# Engineering a minibinder against gamma-glutamylcyclotransferase

The target is a gamma-glutamylcyclotransferase from hagfish (Myxinidae).

Target sequence: MAAENTFLYFAFGSNLLRERLQMTCPSAYKVAIGRIKDYCLGFSSFSGTRNQWNGGTATILSSAGVEVWGVVWCISNNEEECLNIQEGVHKGQYSMVEVAVELDKSEPTILHCKSFKMNHFEPSYPSPQYAKVLLLGAERNALPPHYLHTLQSIKTNGSKAPVPIWDKLQSILRQSNPTTAP

Starting binder, 65 residues: MKSIEEEVREFIERNIEEKDPYEILQLLREELDKKGASRESTREYLELFFDIYDERNGYSIFIDV

Modelled complex:
């Protein structure tokens, strides 16, 4: 069998957090941070259906003069199908799109990356837990301070319902940052 | 002969009391790789895995971005 190649994935939501993305795509590693121009970040439901986050999940929307910051991940091709299925591509929730990502470097560099866009925008506030994962991922990857400020302003639905994936992520993060025991 | 759907349901049932959905997903992927499953077959198993979990919970438990 020929060795599997990789693809580039631009993440702008909860997959900004490496530990989250690696739950589905263990091969993922960071290439760079960057931005896509003429998009804005939005939060949407899928036909009013519930999901694990108890709220809207991120999408990108065409928006002249606006930009979305994120992380470019490099992922093994043999993990692409699982990522597509996780994002509900087979159910028509998100579609794969190609985006031109301008890297955060002194020299202009454009990478053409796979990303996801919600097929039908139905505005819906994210849960506090989703917003926390998104912001944590953005902070850990050092997205620009002006963008972090906008993320900190995200309104949430205030849901206090348990989000099991958030609990799992907190457990994973504690293990990767061990505390000193007496 | 078990259908692929039956295989996936039984795989989930064997593990669901001790493992979370992402742990079970990783185990399934390891089994498919060990079997030498084709890309197309792997896709079918994975689609069923996600759909069965959505059915069991009454909502999407994996969706992200």
């Amino acid at each position: 069998m020929a060795a599997e190649n990789t693809f580039l994935y631009f993440a702008f939501g909860s997959n900004l957090l490496r530990e989250r993305l690696q739950m589905t795509c263990p091969s993922a590693y960071k290439v760079a941070i960057g931005r896509i121009k003429d998009y804005c970040l939005g939060f949407s439901s899928f036909s009013g259906t519930r999901n694990q986050w108890n709220g809207g999940t991120a999408t990108i929307l065409s928006s002249a003069g606006v930009e979305v910051w994120g992380v470019v991940w490099c992922i093994s091709n043999n993990e692409e199908e699982c990522l597509n299925i996780q994002e509900g591509v087979h159910k028509g929730q998100y579609s794969m799109v190609e985006v031109a990502v301008e890297l955060d470097k002194s020299e202009p560099t454009i990478l053409h990356c796979k990303s996801f866009k919600m097929n039908h925008f139905e505005p819906s506030y994210p849960s506090p837990q989703y917003a926390k994962v998104l912001l944590l991922g953005a902070e850990r990857n050092a997205l620009p301070p002006h963008y972090l400020h906008t993320l900190q302003s995200i309104k949430t639905n205030g849901s206090k319902a348990p989000v099991p994936i958030w609990d799992k992520l907190q457990s994973i993060l504690r293990q990767s940052n061990p505390t000193t025991a007496p | 002969m078990k259908s692929i759907e039956e295989e996936v349901r039984e795989f989930i049932e064997r593990n669901i009391e001790e493992k979370d959905p992402y742990e079970i997903l990783q185990l399934l992927r390891e089994e498919l790789d060990k079997k030498g499953a084709s890309r197309e077959s792997t896709r079918e198993y994975l689609e069923l895995f996600f759909d069965i979990y959505d059915e069991r919970n009454g909502y999407s438990i994996f969706i992200d971005v």

The site includes a helical face of the target, carrying E81, C82, I85 and Q86, and a neighboring region around F12, S14, W53 and Y94. The binder sets its second and third helices against the face and extends its C-terminal loop, or tail, into the neighboring region. All structures and binding effects described here are computed rather than measured.

Each mutation is made in the binder and compared with the current lead, the best design so far.

## R43→K

For the R43→K mutant, the interface is predicted to bind about as well as before. In helix 3, arginine forms a salt bridge with target E81, whereas lysine only rests against that residue. This bridge seems dispensable, and the starting design remains the lead.

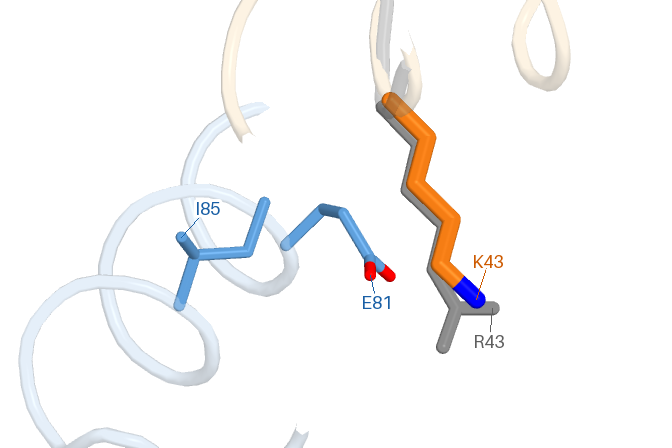
R43→K beside target E81 and I85, with the old side chain in gray, the new one in orange and target residues in blue. Dashes in these pictures mark polar contacts in a single prediction; some don't hold up in repeat predictions, and the text doesn't count them.

## V65→P

With V65→P, modelled binding appears diminished. The terminal valine lies against target Y94 and F116, while its backbone hydrogen-bonds to S14, N15 and E87. Proline keeps the aromatic contacts but exchanges those bonds for one to target G13. Its ring restricts the backbone and removes the amide hydrogen, which may explain the loss. Valine stays.

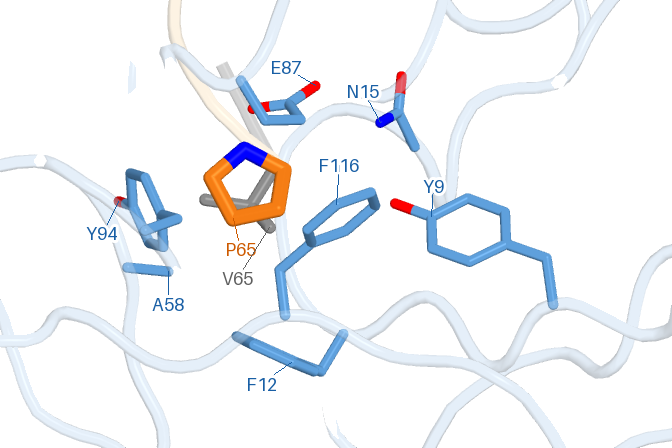
V65→P among target F12, N15, E87, Y94 and F116.

## R29→K

R29→K, in helix 2, is expected to leave affinity essentially intact. Both side chains hydrogen-bond to the backbone of target T24. Lysine gives up contact with target C82 but gains a salt bridge to E79, apparently an even trade. The lead is unchanged.

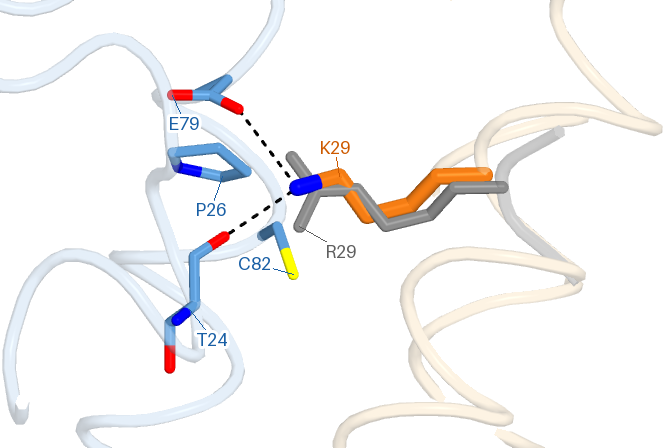
R29→K near target T24, P26, E79 and C82.

## Y59→W

Relative to the current lead, Y59→W gives a poorer predicted binder. Either ring lies along target R50, N51 and Q52, so local contacts do not explain the result. The bulkier indole may displace the tail, since binder I63 loses contact with target N51 and binder D64 no longer packs against target R20. Tyrosine is retained.

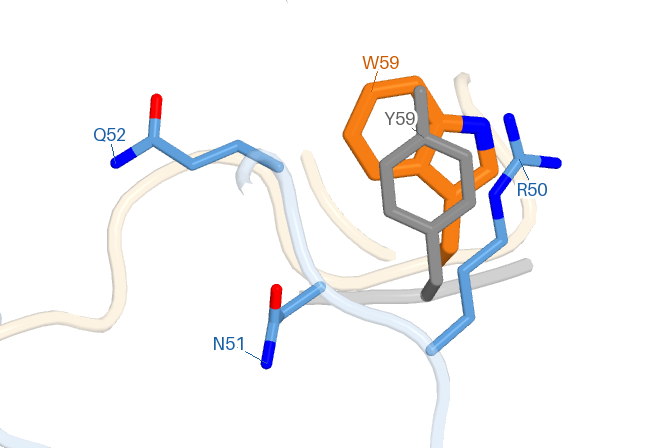
Y59→W against target R50, N51 and Q52.

## D64→L

The D64→L mutant is computed to bind worse. This tail aspartate hydrogen-bonds to target S14, pairs with R20 and sits against W53. Leucine is similar in shape, but its side chain cannot make polar bonds, and it only grazes the target. A hydrocarbon seems ill suited to these polar partners, and the mutation is discarded.

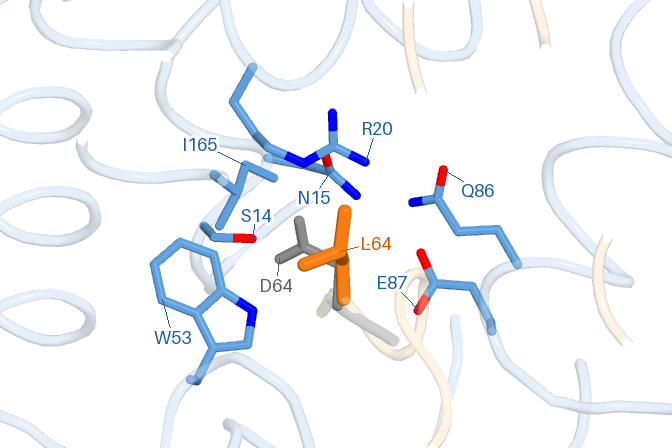
D64→L near target S14, R20, W53, Q86 and E87.

## Q26→R

For Q26→R, the predicted result is parity with the current lead. The helix 2 glutamine only brushes target M23, and arginine finds no stable partner. Binder R39 gains a salt bridge to target E81, without evident benefit. Glutamine stays.

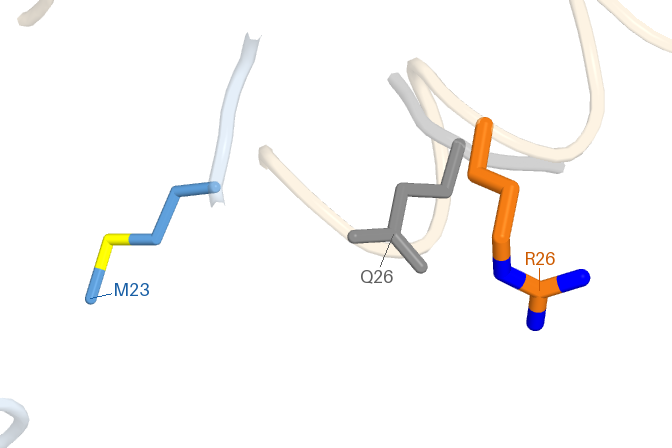
Q26→R beside target M23.

## Y22→H

The Y22→H interface is predicted to bind less well. From helix 2, tyrosine lies against target R20, M23 and I165 and hydrogen-bonds to R20. Histidine retains only the M23 contact, suggesting that its smaller ring cannot span this patch. The lead keeps tyrosine.

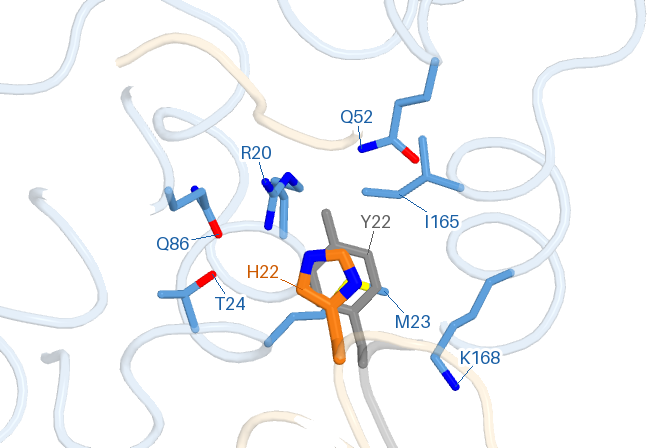
Y22→H near target R20, M23 and I165.

## D54→N

In the presence of D54→N, computed binding weakens. The helix 3 aspartate forms a salt bridge with target K91, while neutral asparagine makes no lasting contact. Binder D51 and I63 also lose contacts, so the cost may extend beyond the missing charge pair. Aspartate is kept.

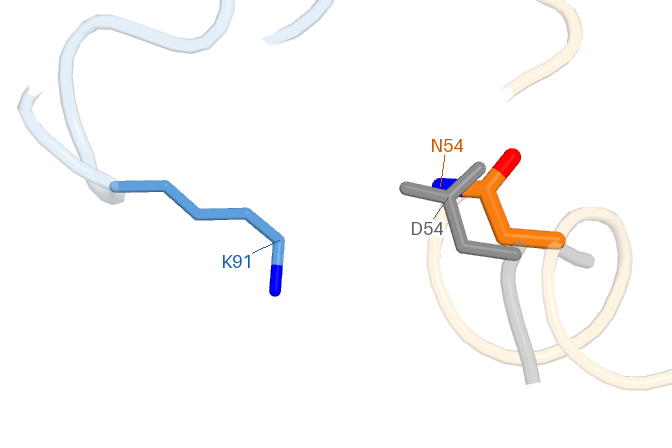
D54→N opposite target K91.

## E47→I

E47→I is expected to raise affinity. Both side chains reach from helix 3 to target I85 and H90, so the likely difference is chemical: isoleucine offers a nonpolar surface to I85 without bringing a charge into the contact. The gain comes despite the loss of a hydrogen bond between binder D51 and target H90. This mutant becomes the lead.

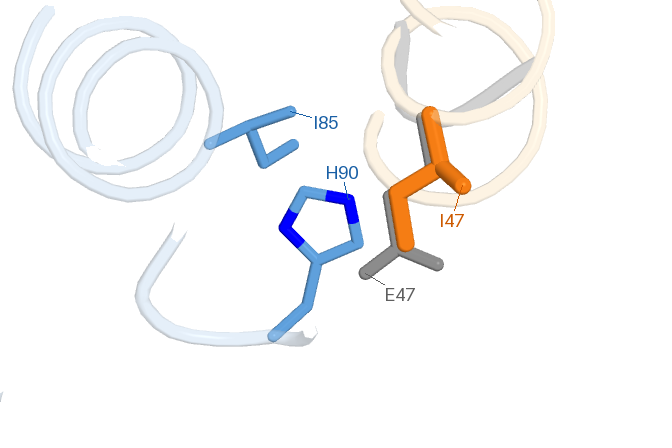
E47→I against target I85 and H90.

## I63→G

Against the new lead, I63→G makes a better predicted binder. Isoleucine touches target N51, E87, Q93 and Y94. Glycine surrenders that packing, and its backbone hydrogen-bonds to target T57 and Q86 instead of Q52.

Glycine's flexibility probably lets the tail settle differently, as binder F62 now lies against target I85, Q86, G88, H90 and K91. The helices adjust too: binder Y22 gains hydrogen bonds to target Q52 and Q86, while binder D54 loses its bridge to target K91, which is evidently not needed in this arrangement. I63→G is carried forward with E47→I.

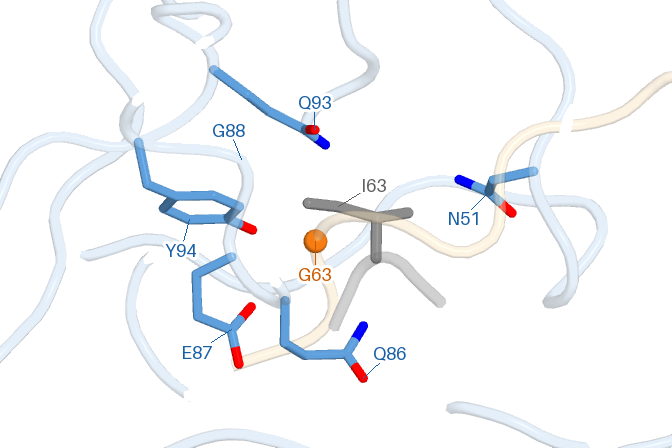
I63→G near target N51, Q86, E87, Q93 and Y94.

## F62→Y

The F62→Y mutant is modelled to bind better. Tyrosine preserves the tail's ring contacts with target I85, G88, H90 and K91, loses the one with Q86, and adds a hydrogen bond to H90. A hydroxyl on an already seated ring plausibly supplies the gain. The lead now carries E47→I/F62→Y/I63→G.

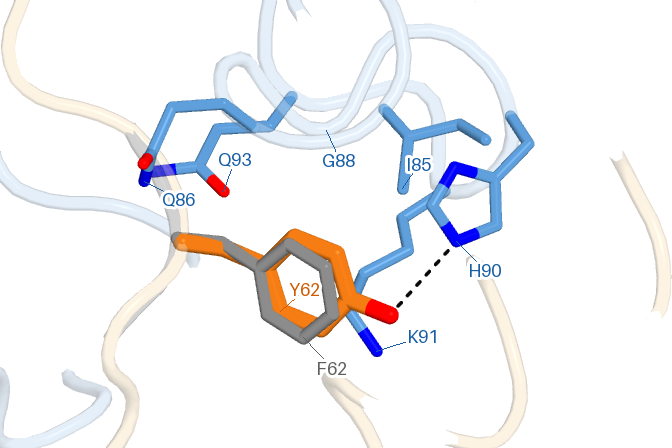
F62→Y among target I85, Q86, G88, H90 and K91.

## D64→S

For D64→S, the prediction is roughly a tie with the current lead. Aspartate here pairs with target R20 and hydrogen-bonds to W53, but lies close to the like-charged E87. Serine keeps the backbone bonds to target S14, E87 and Y130 and hydrogen-bonds to S14 and R20. Together with the earlier leucine result, this suggests that polarity matters more than charge at this position. The lead keeps aspartate.

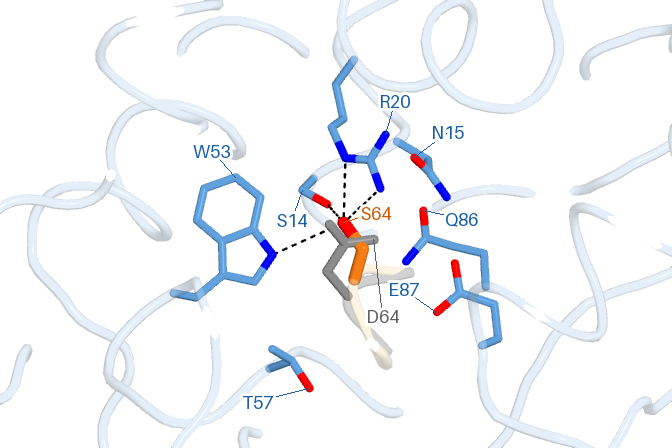
D64→S near target S14, R20, W53 and E87.

## V65→I

With V65→I, the interface is predicted to bind much as before. Both residues nestle against target F12, E87, Y94 and F116. Isoleucine loses contact with target A58, and its backbone bonds to S14 and N15 instead of G13. Unlike proline, it preserves an ordinary backbone, which may be why it is tolerated. Valine remains.

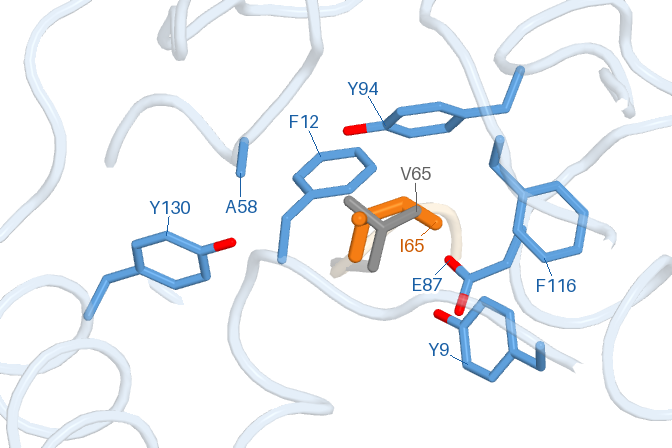
V65→I among target F12, A58, E87, Y94 and F116.

## F50→Q

Under F50→Q, modelled binding is greatly diminished. The helix 3 phenylalanine covers target I85 and Q86, whereas glutamine touches only I85. Binder L25 and L46 also lose contact with target C82. The ring therefore seems to support a nonpolar cluster spanning both helices, and new hydrogen bonds in the tail fail to compensate. Phenylalanine stays.

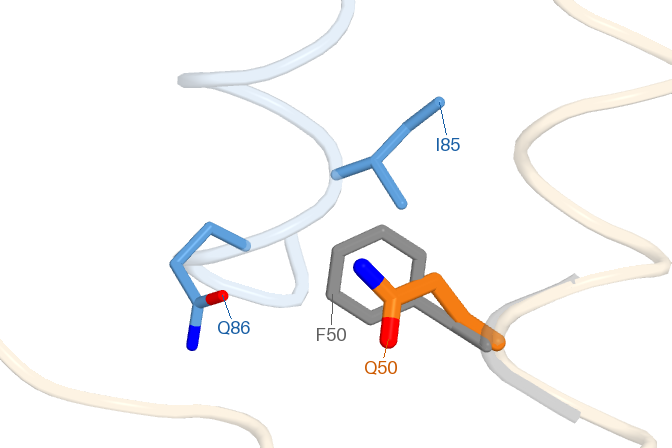
F50→Q against target I85 and Q86.

## R43→K revisited

In the triple-mutant background, R43→K is expected to leave affinity about the same. This time both arginine and lysine rest against target E81 and form a salt bridge with it. The two appear interchangeable, and the lead is unchanged.

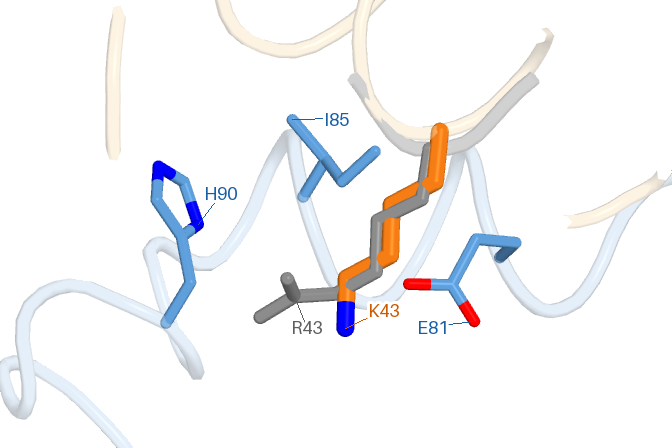
R43→K near target E81, I85 and H90.

## What the target wants from a binder

The best design overall is E47→I/F62→Y/I63→G. It is predicted to bind far better than the starting design, and its interface is modelled with confidence.

Final sequence: MKSIEEEVREFIERNIEEKDPYEILQLLREELDKKGASRESTREYLILFFDIYDERNGYSIYGDV

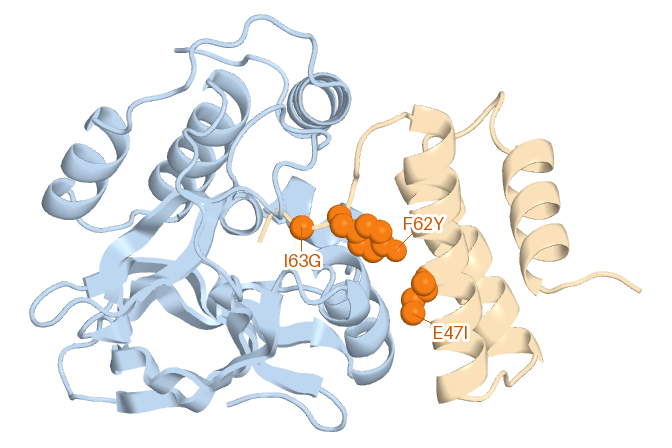
The final complex, with the target in pale blue, the binder in pale orange and side chains that differ from the start as orange spheres.

The predictions favor nonpolar coverage of target C82 and I85, supplied by binder L25, L46, I47 and especially F50. They also favor tyrosine at binder position 22, reaching across target R20, M23 and I165. Binder positions 29 and 43 accept either arginine or lysine, and arginine adds nothing at 26.

In the binder's tail, the predictions favor tyrosine over tryptophan at 59, a tyrosine at 62 that can hydrogen-bond to target H90, and flexible glycine at 63. Position 64 suits a small polar residue facing target S14 and R20, and 65 suits valine or isoleucine against the target's aromatic pocket.

The changes to avoid on this evidence are glutamine at 50 above all, histidine at 22, leucine at 64 and proline at 65. Asparagine at 54 is also disfavored in the starting design, although the aspartate's salt bridge is absent from the final model.